# Interface edits in a nanobody designed against a UPF0033 domain

The target is a UPF0033 domain-containing protein from unclassified Euryarchaeota.

Target sequence: MSKVRRVDVLGFYCPVPVHEARRALNEMKEGEILEVISDDPETLHDIPALVARLNITLESVTENAGEFTFRLKNSEGKK

Starting nanobody, numbered sequentially along the chain: QVQLVESGGGSVQAGGSLRLSCAASGSTSSIFITGWYRQAPGKQRELVAAIYNNGVTVYADFVKGRFTISRDNAKNTVYLQMNSLKPEDTAVYYCKASEIDPEYGRRLGDYWGQGTQVTVSS

The two are predicted to dock like this:
Amino acid sequence: MSKVRRVDVLGFYCPVPVHEARRALNEMKEGEILEVISDDPETLHDIPALVARLNITLESVTENAGEFTFRLKNSEGKK
Amino acid sequence: QVQLVESGGGSVQAGGSLRLSCAASGSTSSIFITGWYRQAPGKQRELVAAIYNNGVTVYADFVKGRFTISRDNAKNTVYLQMNSLKPEDTAVYYCKASEIDPEYGRRLGDYWGQGTQVTVSS
């Protein structure tokens, strides 16, 4: 059963959203989904860039009222 | 270096359509996100839409399904199809492309086009 974990970093700016996302990504188990919620526009670049070097998939990015939600999935294998 | 050239702006009446193009040239292999931003007089530049190299898209809430971003990889060109235009969409539209170093997951640089004017009259 997949677990969705949410990391709420609303109200924070660089480098906090990236550091909190990285911490959560390091704790991800195979098949887990991480949702990062941010209102810092720089996270549009920083969060996807962070996972580009990891075996983690950016599934979606949505924006609503200045809040961005990044849906990240561990690709079911560790490197 | 990357150069971005926007085109397709112009004047239309409310309810009309425009298609913006952003052609990238130079060393484009490290681009991982290309997007459209707009700036109206006296306002800050704001995201309109962006597309990631894996095909994921994001749209600002105010777009509400009226605009579509797409990419033609053979032409290194990103498009913004703008339908149901409103006077509030009047702005200079800028293309932005960002590079990353995938080994370190780190931004290498941002590139901006010169902007193209979109004017929507009542």

All structures and outcomes described here are computational predictions, not experimental measurements.

## CDR2 and the flanking loops

The first step, F32L+N54D+Y104F, ranks far worse than the starting nanobody, which remains the template (the best design so far). In the template, F32 of CDR1 rests on target H45, P48 and A49, while N54 of CDR2 hydrogen-bonds to the backbone of target L58. In CDR3, the backbone of Y104 bonds to target R53. The variant cannot be placed reliably, so which contacts fail is unknown.

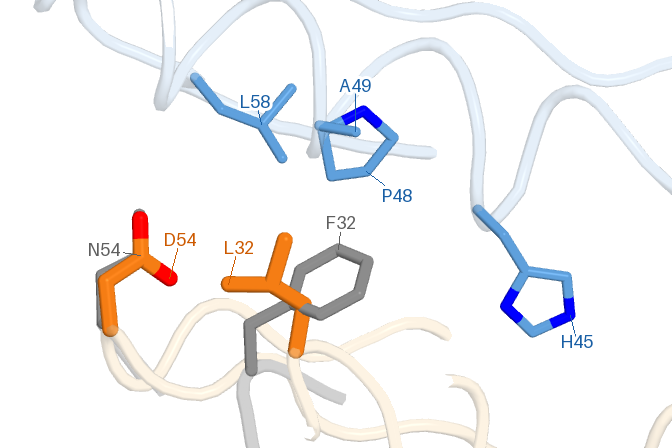
F32L and N54D near target H45, P48, A49 and L58, with old side chains in gray, new ones in orange and target residues in blue. Only one of the repeated predictions is pictured each time, with dashes for its possible hydrogen bonds; a bond that most other predictions lack is treated as absent in the text.

Y52P+V56S+P102T is strongly disfavored by the calculation. Binder Y52 normally hydrogen-bonds to the backbone of target L44 and lies against target P48, L58 and V61, while binder V56 covers target L58 and S60. Binder P102 is peripheral. No dependable pose emerges, but removing the ring and placing proline in CDR2 could disrupt both packing and loop shape.

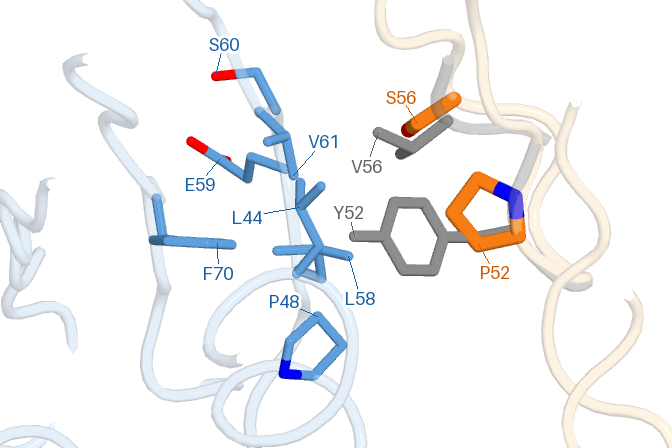
Y52P and V56S, laid onto the template's pose, near target L44, P48, L58, S60 and V61.

The CDR3 pair I100L+G105L leaves the rank about the same and is not retained. Leucine at binder position 100 meets target A49 as isoleucine does. Binder G105 only skims target A49, L50 and R53, and its replacement finds no lasting contact.

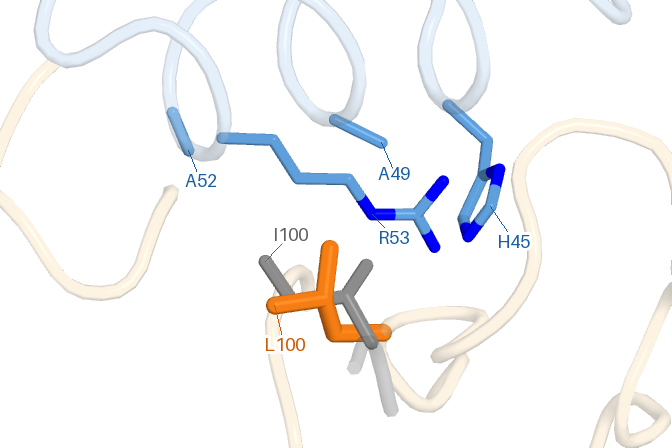
I100L beside target H45, A49, A52 and R53.

With V56M+K96D, the design ranks far worse. Methionine preserves the contacts with target L58 and S60, whereas aspartate loses the lysine's hydrogen bond to target H45. Although contacts appear elsewhere, binder Y52 and N54 lose their hold on target L58. The charge reversal may shift the binder, but this step does not isolate it.

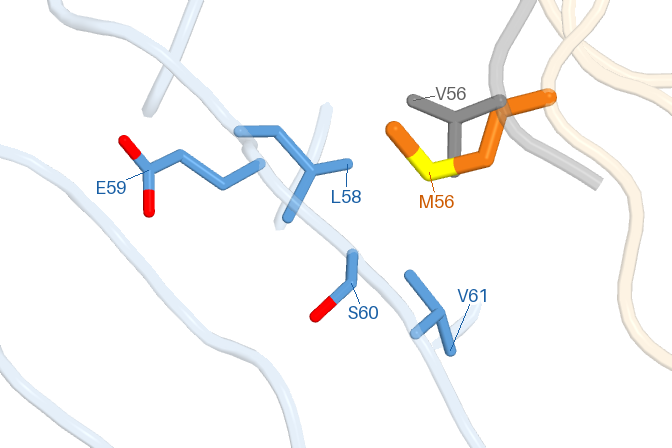
V56M beside target L58, E59, S60 and V61.

The single edit Y52Q is strongly disfavored by the calculation. Glutamine can form hydrogen bonds, but it lacks the broad ring that tyrosine sets against target P48, L58 and V61, and the variant has no trustworthy pose. Polarity alone appears insufficient on this hydrophobic patch.

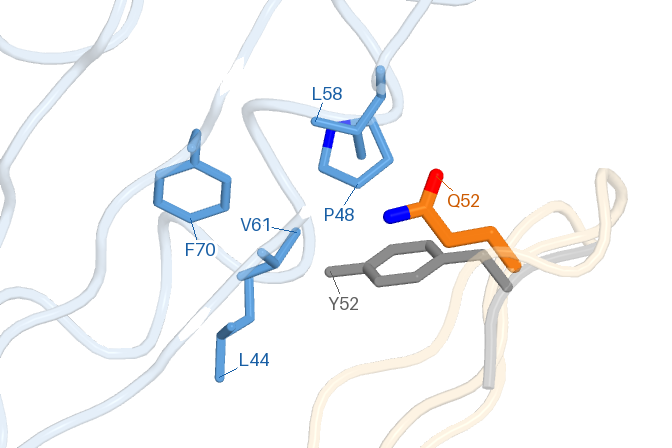
Y52Q among target L44, P48, L58, V61 and F70.

Y59P+I100R+R107P ranks far worse. The edits remove binder R107, which forms salt bridges with target E42 and D46, and put a charge where binder I100 meets target A49. Binder Y59 hardly reaches the target, though proline there could distort its strand. With the variant's placement uncertain, these causes cannot be separated.

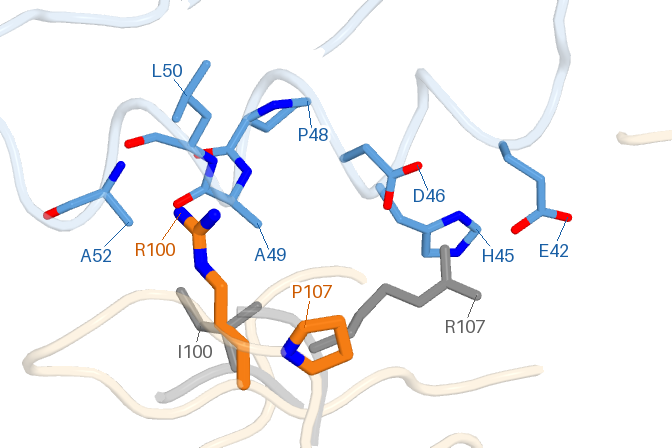
R107P and I100R, laid onto the template's pose, near target E42, H45, D46 and A49.

F32L+V56F+V58I is heavily disfavored. In the template, binder F32 sits on the target helix, and the two valines lie along the target strand from L58 to T62. All the replacements are hydrophobic, yet no reliable complex is predicted, suggesting that shape matters at one or more of these sites.

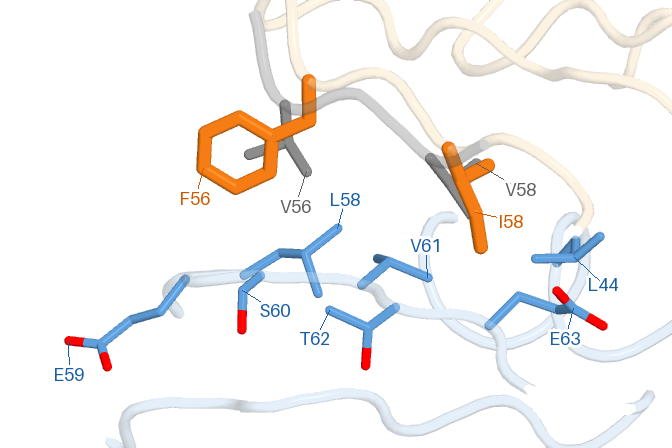
V58I and V56F near target L44 and the strand from L58 to E63.

The next step, Y52V+Y104S, ranks much worse. Valine still reaches target P48 and L58 but gives up target V61 and the bond to the L44 backbone. Binder position 104 loses its backbone bond to target R53, and binder Y37 replaces K96 as a hydrogen-bond partner of target H45. The result fits a need for tyrosine at binder position 52, although serine may contribute.

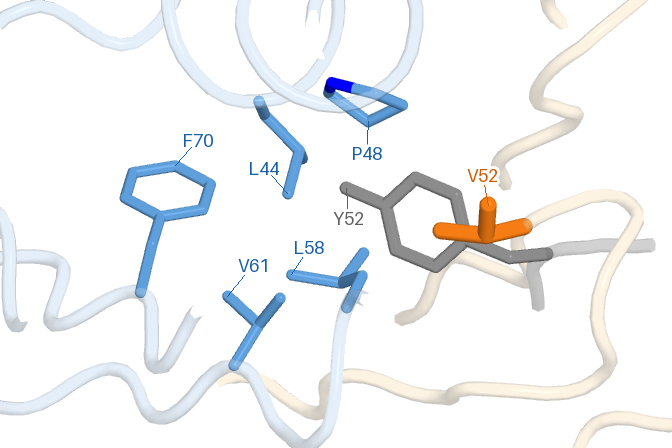
Y52V among target L44, P48, L58, V61 and F70.

T57E+Y59N is neither favored nor disfavored, and the template stands. Before and after, these CDR2 positions merely graze target V61 and E63, which probably explains their tolerance.

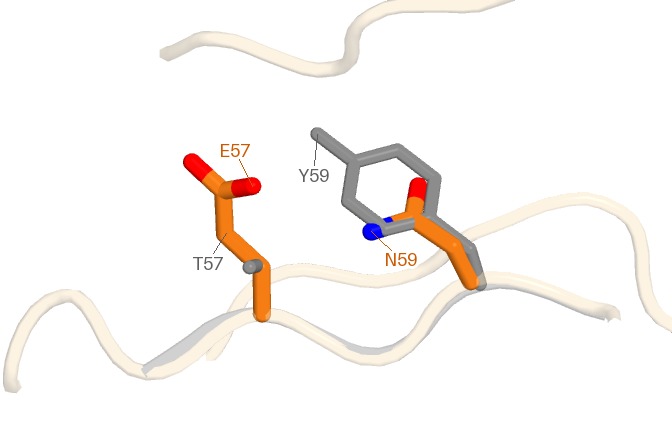
T57E and Y59N, with no target residue close enough to be drawn.

T57F+Y104F ranks level with the template and is set aside. Binder position 57 stays marginal, and F104 loses the backbone bond to target R53 at no evident cost. The first step's decline therefore more likely involves F32L or N54D.

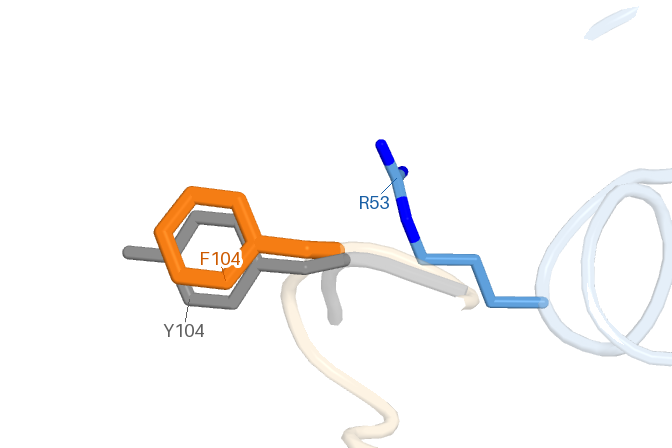
Y104F beside target R53.

## Around the target helix

G105D ranks better and enters the template. Glycine lightly brushes target A49, L50 and R53, whereas aspartate brushes only R53, with no salt bridge. Elsewhere, binder I33 and Y52 gain packing against target L44, and the backbone of binder E99 bonds to target H45. Binder F32 and K96 lose their contacts with that histidine, and binder N54 loses its bond to target L58. Attraction to the arginine or a changed loop conformation could explain the gain, but the contacts do not settle this.

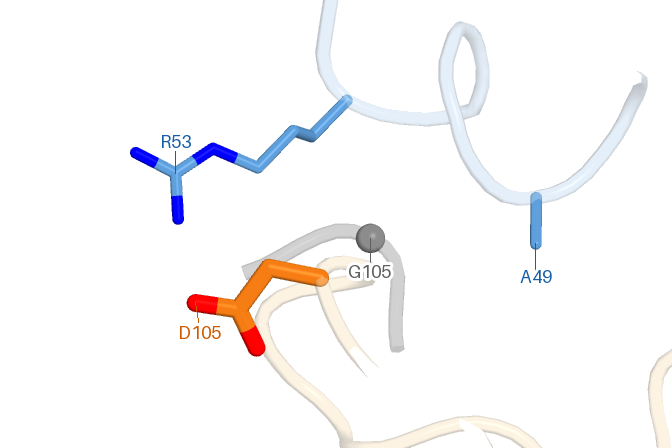
G105D near target A49 and R53.

Against this template, F32I+Y52F+S98P is strongly disfavored. Binder F32 spans target P48, A49 and A52, whereas isoleucine reaches only P48. Binder F52, lacking the hydroxyl, loses the bond to target L44 and retains only target L58 and V61. Proline still meets target H45, but the neighboring backbone bond from binder E99 disappears. Any of these losses could matter.

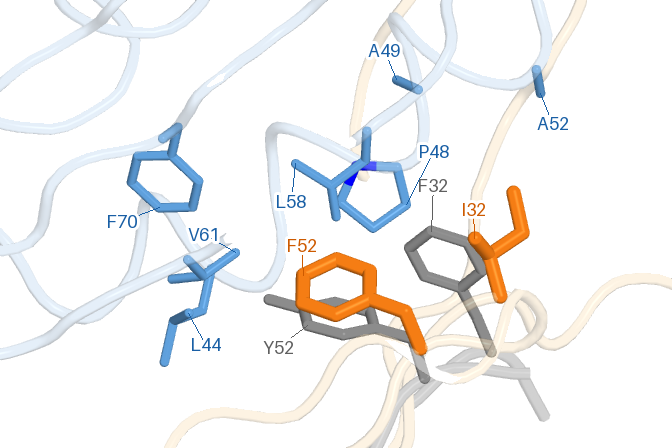
Y52F and F32I among target L44, P48, A49, A52, L58 and V61.

Y52F+S98P+E103T ranks far worse. Binder F52 covers target P48, L58 and V61, but the bonds from binder positions 52 and 99 to target L44 and H45 again vanish. Threonine gives up only a faint contact with target R53. Since this decline occurs without F32I, the shared Y52F and S98P are the likelier causes, though neither is tested alone.

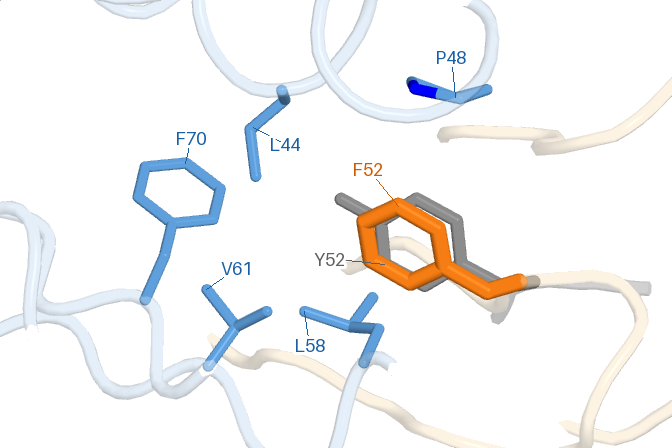
Y52F among target L44, P48, L58, V61 and F70.

S30D+N53W is favored by the calculation, and both edits are carried forward. Neither original residue holds a steady contact. Binder D30 in CDR1 now forms a salt bridge with target R53, while W53 in CDR2 spreads across target P48, V51, A52 and L58. Among smaller shifts, binder N54 regains its bond to target L58. The large indole plausibly suits the nonpolar surface between helix and strand, but its contribution cannot be separated from the aspartate's.

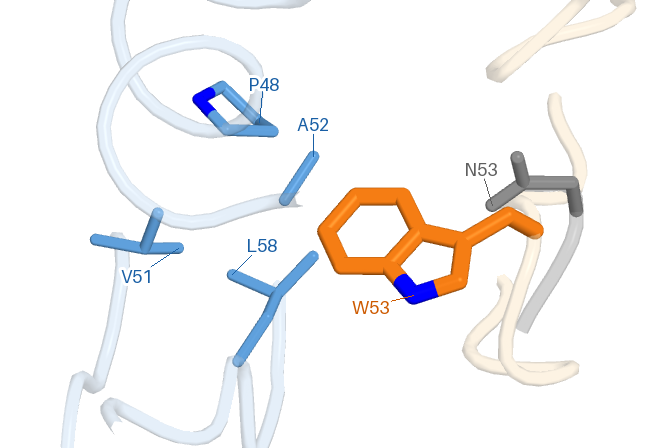
N53W against target P48, V51, A52 and L58.

## CDR3 and the charged rim

D105G+R106I+R107P makes little difference to the rank, so the template is unchanged. Glycine gives up packing against target L50, and binder position 106 remains peripheral. Proline loses the arginine's salt bridge to target E42 and hydrogen bond to H45, but rests against target H45 and A49. Those polar bonds seem dispensable in this context, perhaps offset by the new packing.

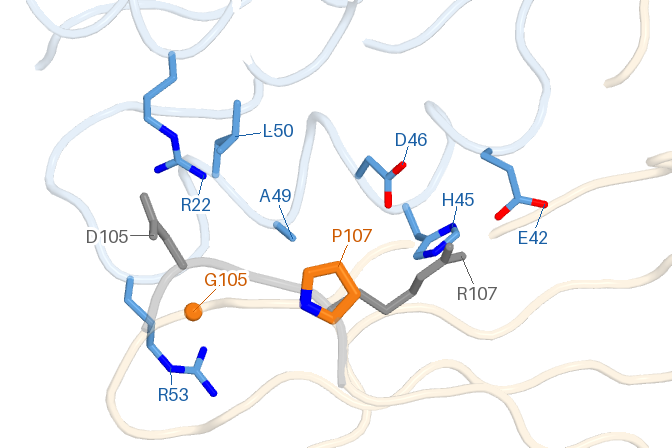
R107P and D105G near target E42, H45, D46, A49, L50 and R53.

S98A ranks about the same and is not adopted. Both serine and alanine make only glancing contact with target H45, so the hydroxyl appears to add little here.

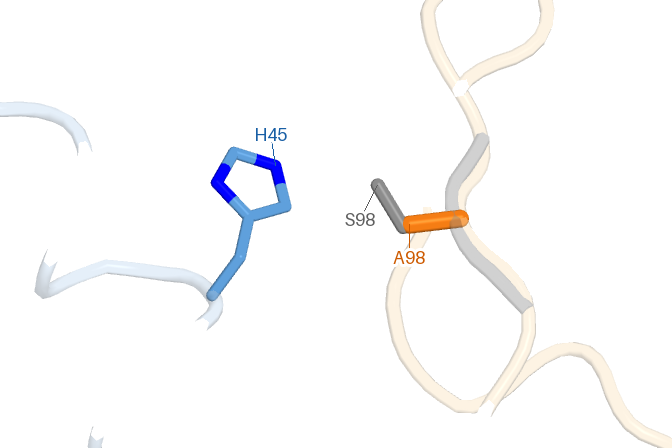
S98A beside target H45.

With I100L+P102E+R106D, the design ranks better and becomes the template. Leucine adds target A52 to the contacts with A49 and R53. Binder V56 regains target L58, while binder K96 loses a bond to target H45. Neither new acidic residue contacts the target steadily, though longer-range attraction to target R53 is possible. Because I100L brings no gain in its earlier pairing with G105L, the benefit may depend on context or on the added charges.

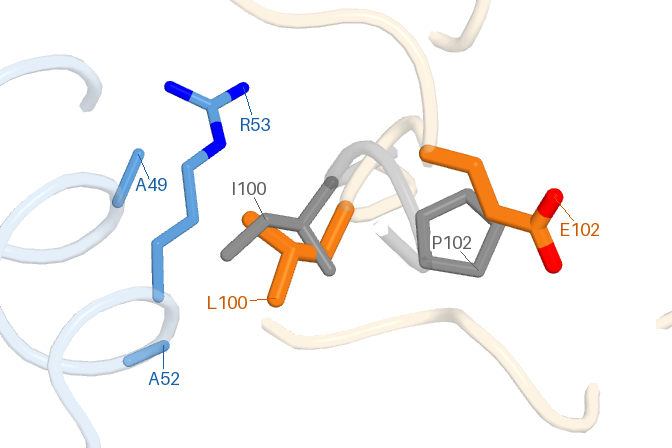
I100L and P102E near target A49, A52 and R53.

I33F+Y104V+D110L is strongly disfavored by the calculation. Binder I33 lies against target H45, whereas phenylalanine only grazes target L44. Valine keeps the contact with target R53, and binder position 110 stays marginal. Packing also disappears between binder W53 and target V51, and between binder R107 and target H45. Added bulk or the lost aspartate may displace the loops.

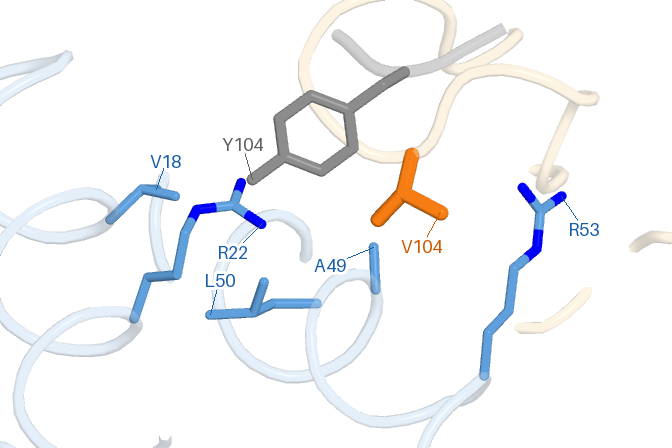
Y104V near target V18, R22, A49, L50 and R53.

## The assembled interface

The best design carries S30D+N53W+I100L+P102E+G105D+R106D. It ranks far better than the starting nanobody, and its interface is predicted with confidence.

Final sequence: QVQLVESGGGSVQAGGSLRLSCAASGSTSDIFITGWYRQAPGKQRELVAAIYWNGVTVYADFVKGRFTISRDNAKNTVYLQMNSLKPEDTAVYYCKASELDEEYDDRLGDYWGQGTQVTVSS

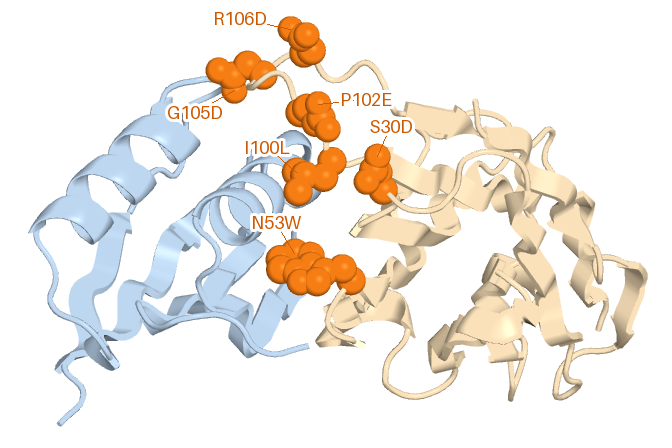
The final complex, with the target in pale blue, the binder in pale orange and side chains that differ from the start as orange spheres.

The predictions favor aromatic coverage of the hydrophobic surface between the target's helix and strand. Binder Y52 has the strongest support, combining ring packing with a hydrogen bond to the target L44 backbone, and every variant that replaces it ranks far worse. Binder W53 and F32 extend this coverage around target P48. Aliphatic side chains complete it, with binder I33, L47 and L100 on the helix and V56 and V58 on the strand.

At the rim, the predictions favor acidic binder residues on the side facing target R53. Only G105D is isolated as a gain, and the salt bridge from binder D30 is not among the final contacts. Binder R107 complements target E42 and D46 but can be replaced in at least one context, while binder positions 57 and 59 tolerate some change.

The predictions argue most clearly against replacing binder Y52. On the weaker evidence of combined edits, they also discourage shrinking binder F32, enlarging I33, reversing the charge of K96, or placing proline at binder positions 59 or 98.